Swapping side chains on a minibinder for a Nocardia EndoU protein

The target is a bacterial EndoU nuclease domain-containing protein from Nocardia.

Target sequence: MTQGSEDYILGKHIKDAANYDASKGTWPDGTTGEDLDDLAEAAENSPARGPNKDGNFEREIDAGKTIGSVPEQLGGHVTTRYKVVTDRFGGVITMYPIP

Starting binder: QPPDKLIARFLVFDPKKGVEWTVKASIKRDKNGVISARLRLVNGGPMSESMLAEAIEITREIIEKEMN

The predicted pose of the binder on its target:
């Protein structure tokens, strides 16, 4: 995963970040790019569906452990599940916790 | 100067399950200039004939583009 993708993901999915999106799940404070790399690599074992309307592929993964929180609109509780969105060649576009 | 080794990852479609799976292609050129590739699903499952054919085609395109 590129540095630009990590900065974008952390900016949108960390609650106190400048680009925080309350309609999306959030990663815990202190989540690093290395943590996100590990989760994206683990997602390669899961099936992908696509292409979506943007031409990308989506995986929904259960990590089997708490990895973040669902959107505040859904109560903001912890979750073990996350989504990874990639191009056909595994380039990560975005990733975030899901219900 | 094209590389002698390349690892590529890409999706191939599984028509039976209606999903895409990640293939890892390990590509190398030997000292005689012969290019070979090993293809496997990252999840360790078997590739159907259609998945293998797609994976081979994508691998050929990668070789052509990246290794000449």
């Amino acid at each position: 995963m590129t540095q630009g993708s990590e900065d974008y993901i952390l900016g949108k999915h960390i609650k106190d970040a400048a680009n925080y999106d309350a309609s999306k799940g959030t990663w815990p404070d202190g989540t690093t790019g290395e943590d996100l790399d590990d989760l994206a690599e683990a997602a390669e074992n899961s099936p992908a569906r696509g292409p979506n309307k943007d031409g990308n592929f989506e995986r929904e993964i259960d990590a089997g452990k708490t990895i973040g929180s669902v959107p505040e609109q859904l109560g903001g509780h912890v979750t073990t599940r996350y989504k990874v969105v990639t191009d056909r060649f595994g380039g990560v576009i975005t990733m975030y916790p899901i219900p | 100067q094209p590389p002698d080794k390349l690892i590529a990852r890409f999706l191939v479609f599984d028509p039976k399950k209606g999903v895409e799976w990640t293939v890892k292609a390990s590509i190398k050129r030997d000292k005689n200039g012969v290019i070979s590739a090993r293809l496997r699903l990252v999840n360790g499952g078997p590739m159907s004939e259609s998945m293998l054919a797609e994976a081979i085609e994508i691998t050929r395109e990668i070789i052509e583009k990246e290794m000449n």

Every structure and every effect reported here comes from computer prediction, not measurement.

Round 1: what does E20H do? Glu20, on the binder's second strand, rests against the target's Ala48 and Phe57, shares a backbone hydrogen bond with Ala48 and forms a salt bridge with Arg88.

Result: The variant is predicted to bind more tightly and becomes the reference, the design that subsequent swaps build on and are compared with. His20 gives up the salt bridge but keeps the other contacts. A ring may suit this partly nonpolar patch better than an acid.

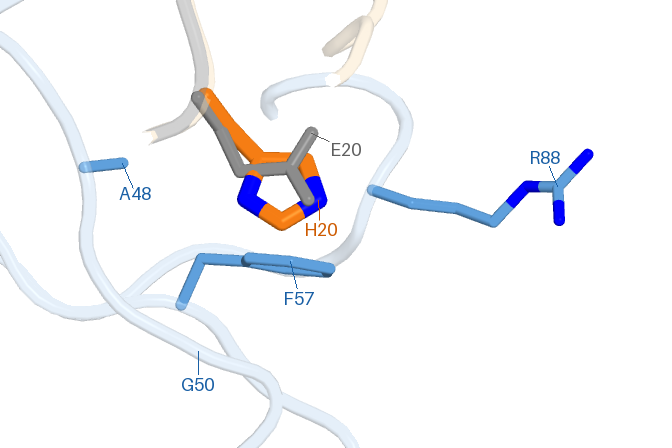
E20H beside the target's Ala48, Gly50, Phe57 and Arg88, with the old side chain gray, the new one orange and target residues blue. Each close-up shows one of several predicted models, with close polar atoms joined by dashes; only those that persist from model to model count as bonds in the text.

Round 2: what about H20E together with E49D? His20 lies against the target's Ala48 and Phe57, while the binder's Glu49, in its first helix, has no lasting target contact.

Result: The pair is predicted to bind more weakly, so the reference stands. Glu20 keeps histidine's contacts without regaining the salt bridge, and Asp49 stays clear of the target. Round 1 points to position 20, though Asp49 may contribute.

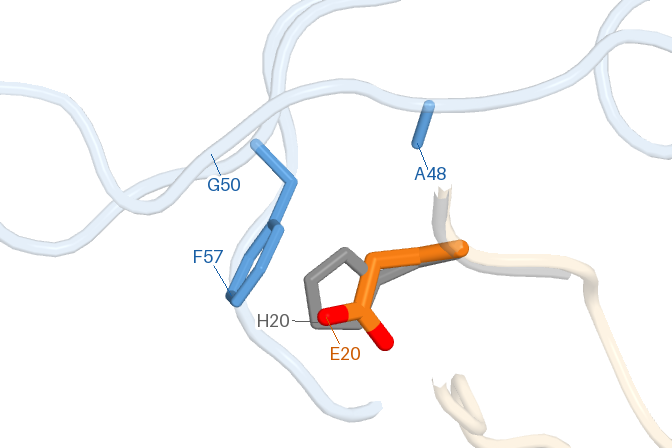
H20E with the target's Ala48, Gly50 and Phe57.

Round 3: how does L11A fare? Leu11, on the binder's first strand, nestles against the target's Ala48, Phe57 and Arg88, and its backbone hydrogen-bonds to that of Arg88.

Result: Predicted binding is much weaker, and the swap is dropped. The model cannot place this binder reliably. Alanine's lone methyl probably leaves leucine's niche unfilled.

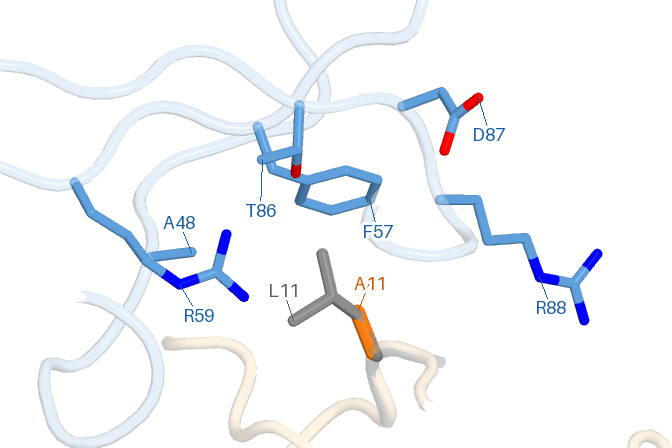
L11A among target residues including Ala48, Phe57 and Arg88.

Round 4: what happens with N43Q? Asn43 sits in a binder loop and touches the target's Asn45.

Result: This variant is also predicted to bind much more weakly and is set aside. No dependable binding arrangement emerges. The loop may need a short side chain here, but one contact hardly explains so large an effect.

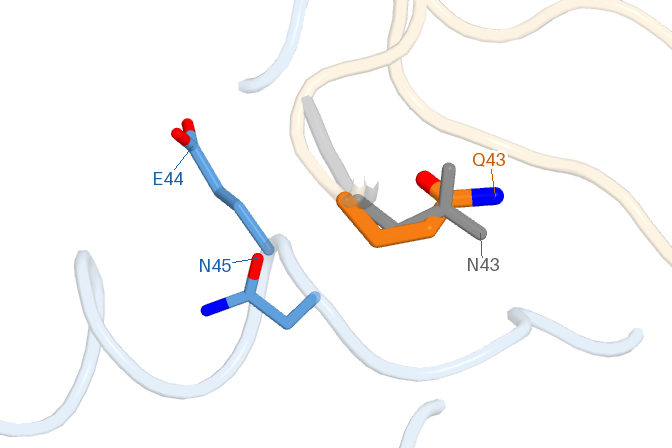
N43Q overlaid on the earlier design's pose, near the target's Glu44 and Asn45.

Round 5: what does W21N do? Trp21, on the binder's second strand, covers the target's Ser46 and Pro47.

Result: The design is predicted to bind more weakly, leaving the reference unchanged. Asn21 only grazes Pro47, and the binder's Val19 loses the target's Arg49. Aromatic rings stack well on proline, which a small amide probably cannot match.

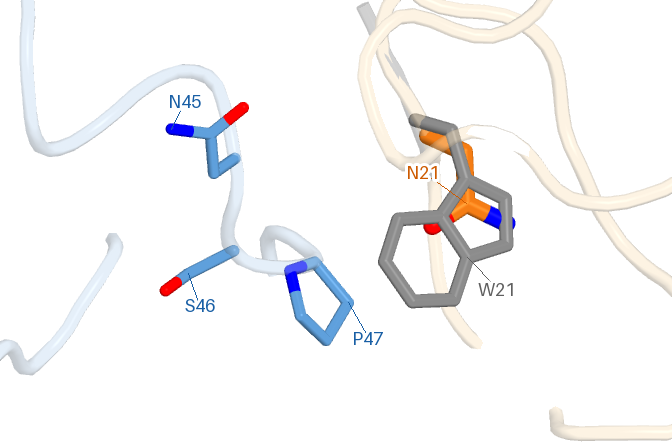
W21N facing the target's Asn45, Ser46 and Pro47.

Round 6: how about L11P? This replaces the leucine that meets the target's Ala48, Phe57 and Arg88.

Result: Predicted binding is weaker, though less so than with alanine, and leucine stays. Pro11 still touches Phe57 and Arg88, but loses Ala48 and the backbone hydrogen bond. Other contacts shift: the binder's Ile58 reaches the target's Phe89, while its Trp21 leaves Ser46. Proline likely supplies some nonpolar bulk, but has no backbone NH to donate.

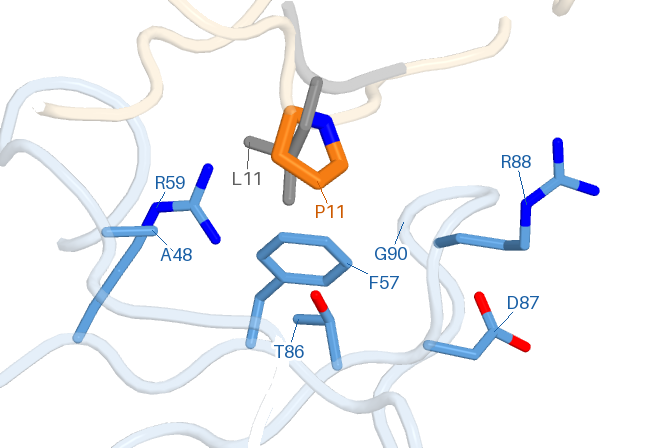
L11P among target residues including Ala48, Phe57 and Arg88.

Round 7: what comes of T22E? Thr22, on the binder's second strand, hydrogen-bonds to the target's Arg59.

Result: The model predicts weaker binding, so threonine remains. Glu22 forms a salt bridge with Arg59 but also presses against the target's Glu44. Repulsion between the two acids may outweigh the new pairing.

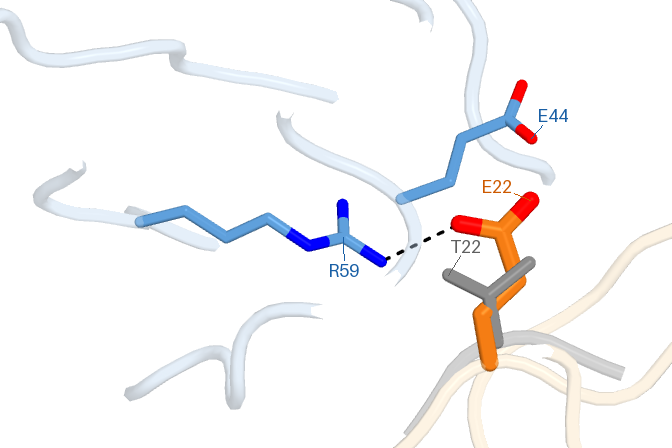
T22E with the target's Glu44 and Arg59.

Round 8: how does L11Q fare? Again the swap removes the leucine lying against the target's Ala48, Phe57 and Arg88.

Result: The variant is predicted to bind much more weakly and is discarded. Gln11 keeps Phe57, Arg88 and the backbone bond, and even adds a hydrogen bond to the target's Arg59. However, both it and the binder's His20 lose Ala48, and Val19 slips off the target's Arg49. Taken together, the three substitutes suggest that this niche needs a sizeable nonpolar side chain.

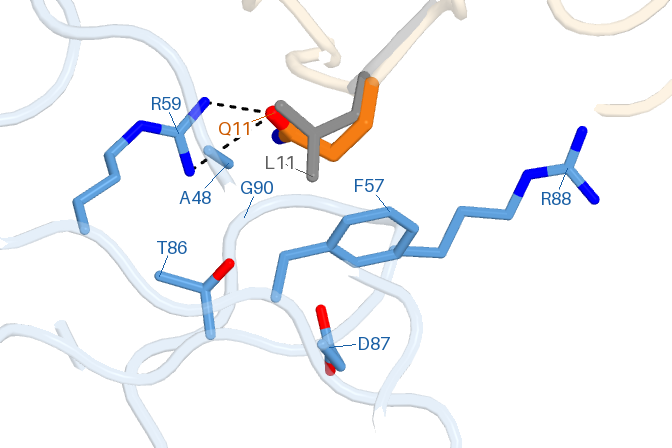
L11Q among target residues including Ala48, Phe57, Arg59 and Arg88.

Round 9: what about N43R? The binder's loop asparagine has just one target partner, Asn45.

Result: Binding is predicted to be weaker, and the reference holds. Arg43 still touches Asn45, and the binder's Glu54 picks up a salt bridge with the target's Arg88, so the contacts do not explain the decline. Both longer replacements trail asparagine, which may fit the loop's shape better.

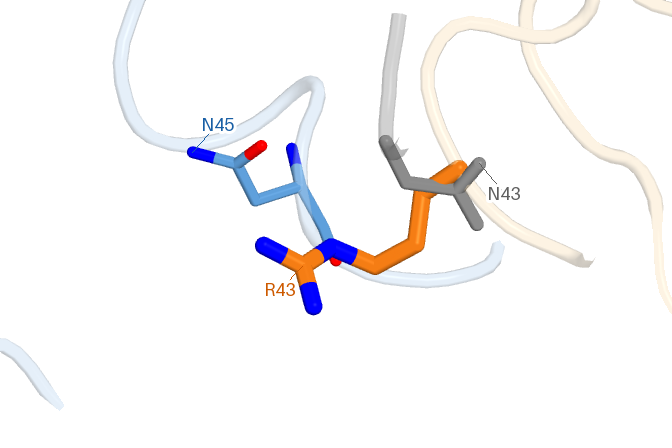
N43R next to the target's Asn45.

Round 10: what does W21M do? The binder's tryptophan spans the target's Ser46 and Pro47.

Result: This design is predicted to bind more weakly and is not kept. Met21 holds Pro47 but not Ser46, and the binder's Val19 again loses the target's Arg49. Being nonpolar seems insufficient without a broad, flat face.

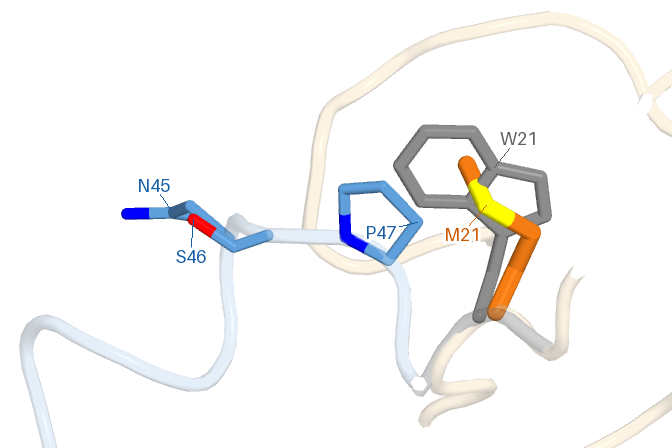
W21M facing the target's Asn45, Ser46 and Pro47.

Round 11: what happens when V34N and M47L come together? The binder's Val34 is on its third strand and its Met47 is in a loop, neither in steady contact with the target.

Result: The double swap is predicted to bind more tightly and becomes the reference. Neither new residue engages the target, so contacts offer no explanation. An effect on the binder's own fold is possible, and neither swap can be credited alone.

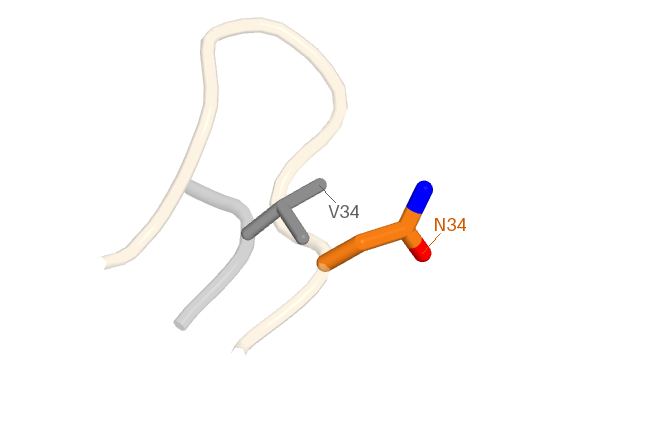
V34N, with no target residue near enough to be drawn.

Round 12: how does H20W fare? His20 leans on the target's Ala48 and Phe57, with a backbone hydrogen bond to Ala48.

Result: Predicted binding is tighter, making this the new reference. Trp20 keeps those contacts, extends to the target's Arg49 and hydrogen-bonds to the backbone of Gly50. The binder's Leu11 gains another hydrogen bond to the target's Arg88, and Thr22 settles against Glu44. The progression from glutamate to histidine to tryptophan suggests that this patch rewards aromatic surface.

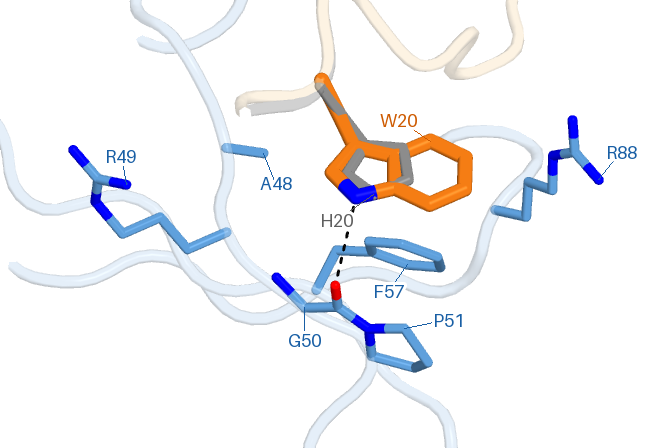
H20W among target residues including Ala48, Arg49, Gly50 and Phe57.

Round 13: what comes of E54N? In the current reference, Glu54 reaches from the binder's first helix to form a salt bridge with the target's Arg88.

Result: The variant is predicted to bind more weakly, so glutamate stays. Asn54 makes no lasting target contact, and the contacts just gained by Leu11 and Thr22 disappear. A shorter, neutral side chain presumably cannot hold the arginine in place.

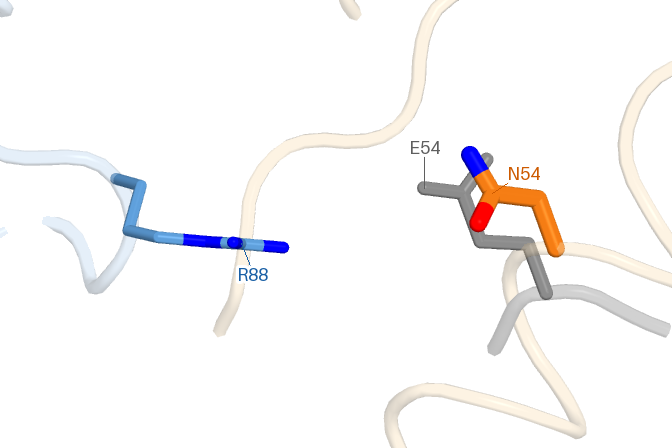
E54N near the target's Arg88.

Round 14: what does W21M do now that tryptophan occupies position 20? The binder's Trp21 still covers the target's Ser46 and Pro47.

Result: Once more the prediction is weaker binding, and Trp21 is retained. Met21 touches only Pro47, although the binder's Val42 gains the target's Asn45. The neighboring tryptophans appear to do separate jobs.

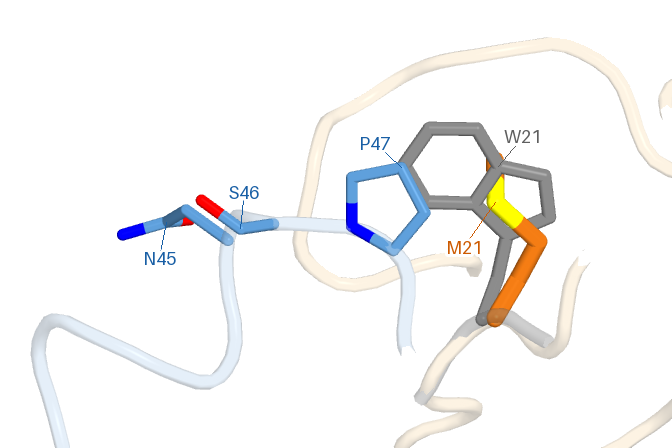
W21M in the Trp20 design, with the target's Asn45, Ser46 and Pro47.

Round 15: how about F10D? Phe10, on the binder's first strand, sits against the target's Phe89.

Result: This design is predicted to bind much more weakly and is dropped. Asp10 trades Phe89 for a salt bridge with the target's Arg88, and the binder's Leu11 loses Ala48. The charge pair probably cannot repay the loss of ring-to-ring contact.

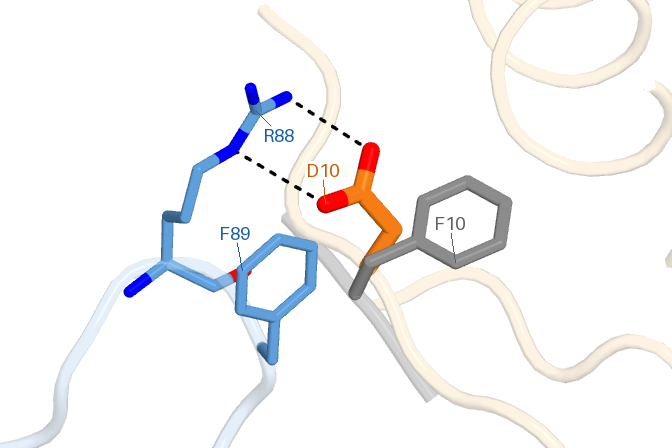
F10D beside the target's Arg88 and Phe89.

Round 16: what about F10I combined with E54D? The binder's Phe10 meets the target's Phe89, and its Glu54 pairs with Arg88.

Result: Predicted binding is weaker, and neither swap is kept. Ile10 merely brushes Arg88 and Phe89, while Asp54 has no steady partner. New contacts appear, including the binder's Ile62 on the target's Phe89, but Leu11 loses Ala48 and one hydrogen bond to Arg88. Both the missing ring and the shorter acid could matter, and this round cannot separate them.

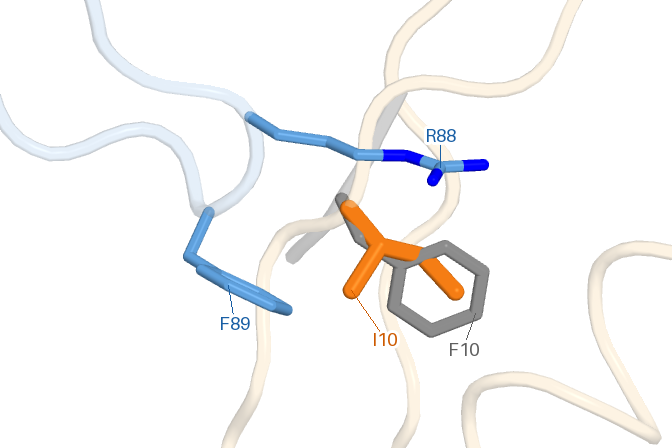
F10I beside the target's Arg88 and Phe89.

The best design overall comes from round 12 and differs from the start by E20W, V34N and M47L. It is predicted to bind much more tightly than the starting binder, with a confidently modelled interface.

Final binder: QPPDKLIARFLVFDPKKGVWWTVKASIKRDKNGNISARLRLVNGGPLSESMLAEAIEITREIIEKEMN

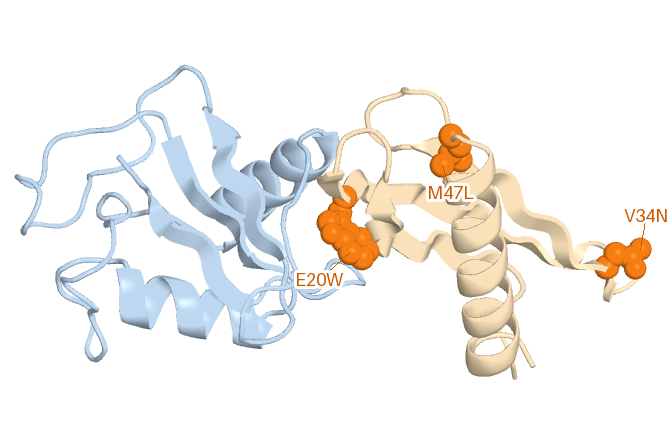
The whole final complex, with the target pale blue, the binder pale orange and side chains that differ from the start as orange spheres.

The predictions favor large nonpolar and aromatic side chains on the binder's first two strands. Position 10 does best with phenylalanine against the target's Phe89, and position 11 with leucine among Ala48, Phe57 and Arg88. Tryptophan is preferred both at 20, where it reaches the target's Arg49 and Gly50, and at 21, over Ser46 and Pro47. Backbone hydrogen bonds to the target's Ala48 and Arg88 accompany this packing.

Around that core, the predictions favor a small neutral threonine at 22 for the target's Arg59, asparagine at 43 beside Asn45, and glutamate's charge and reach at 54 for Arg88. The binder's Arg9 also pairs with the target's Glu44, though it is never varied. The changes to avoid are shrinking the core side chains, lengthening residue 43, placing an acid at 22 near the target's Glu44, and trading nonpolar contact for a new salt bridge or hydrogen bond.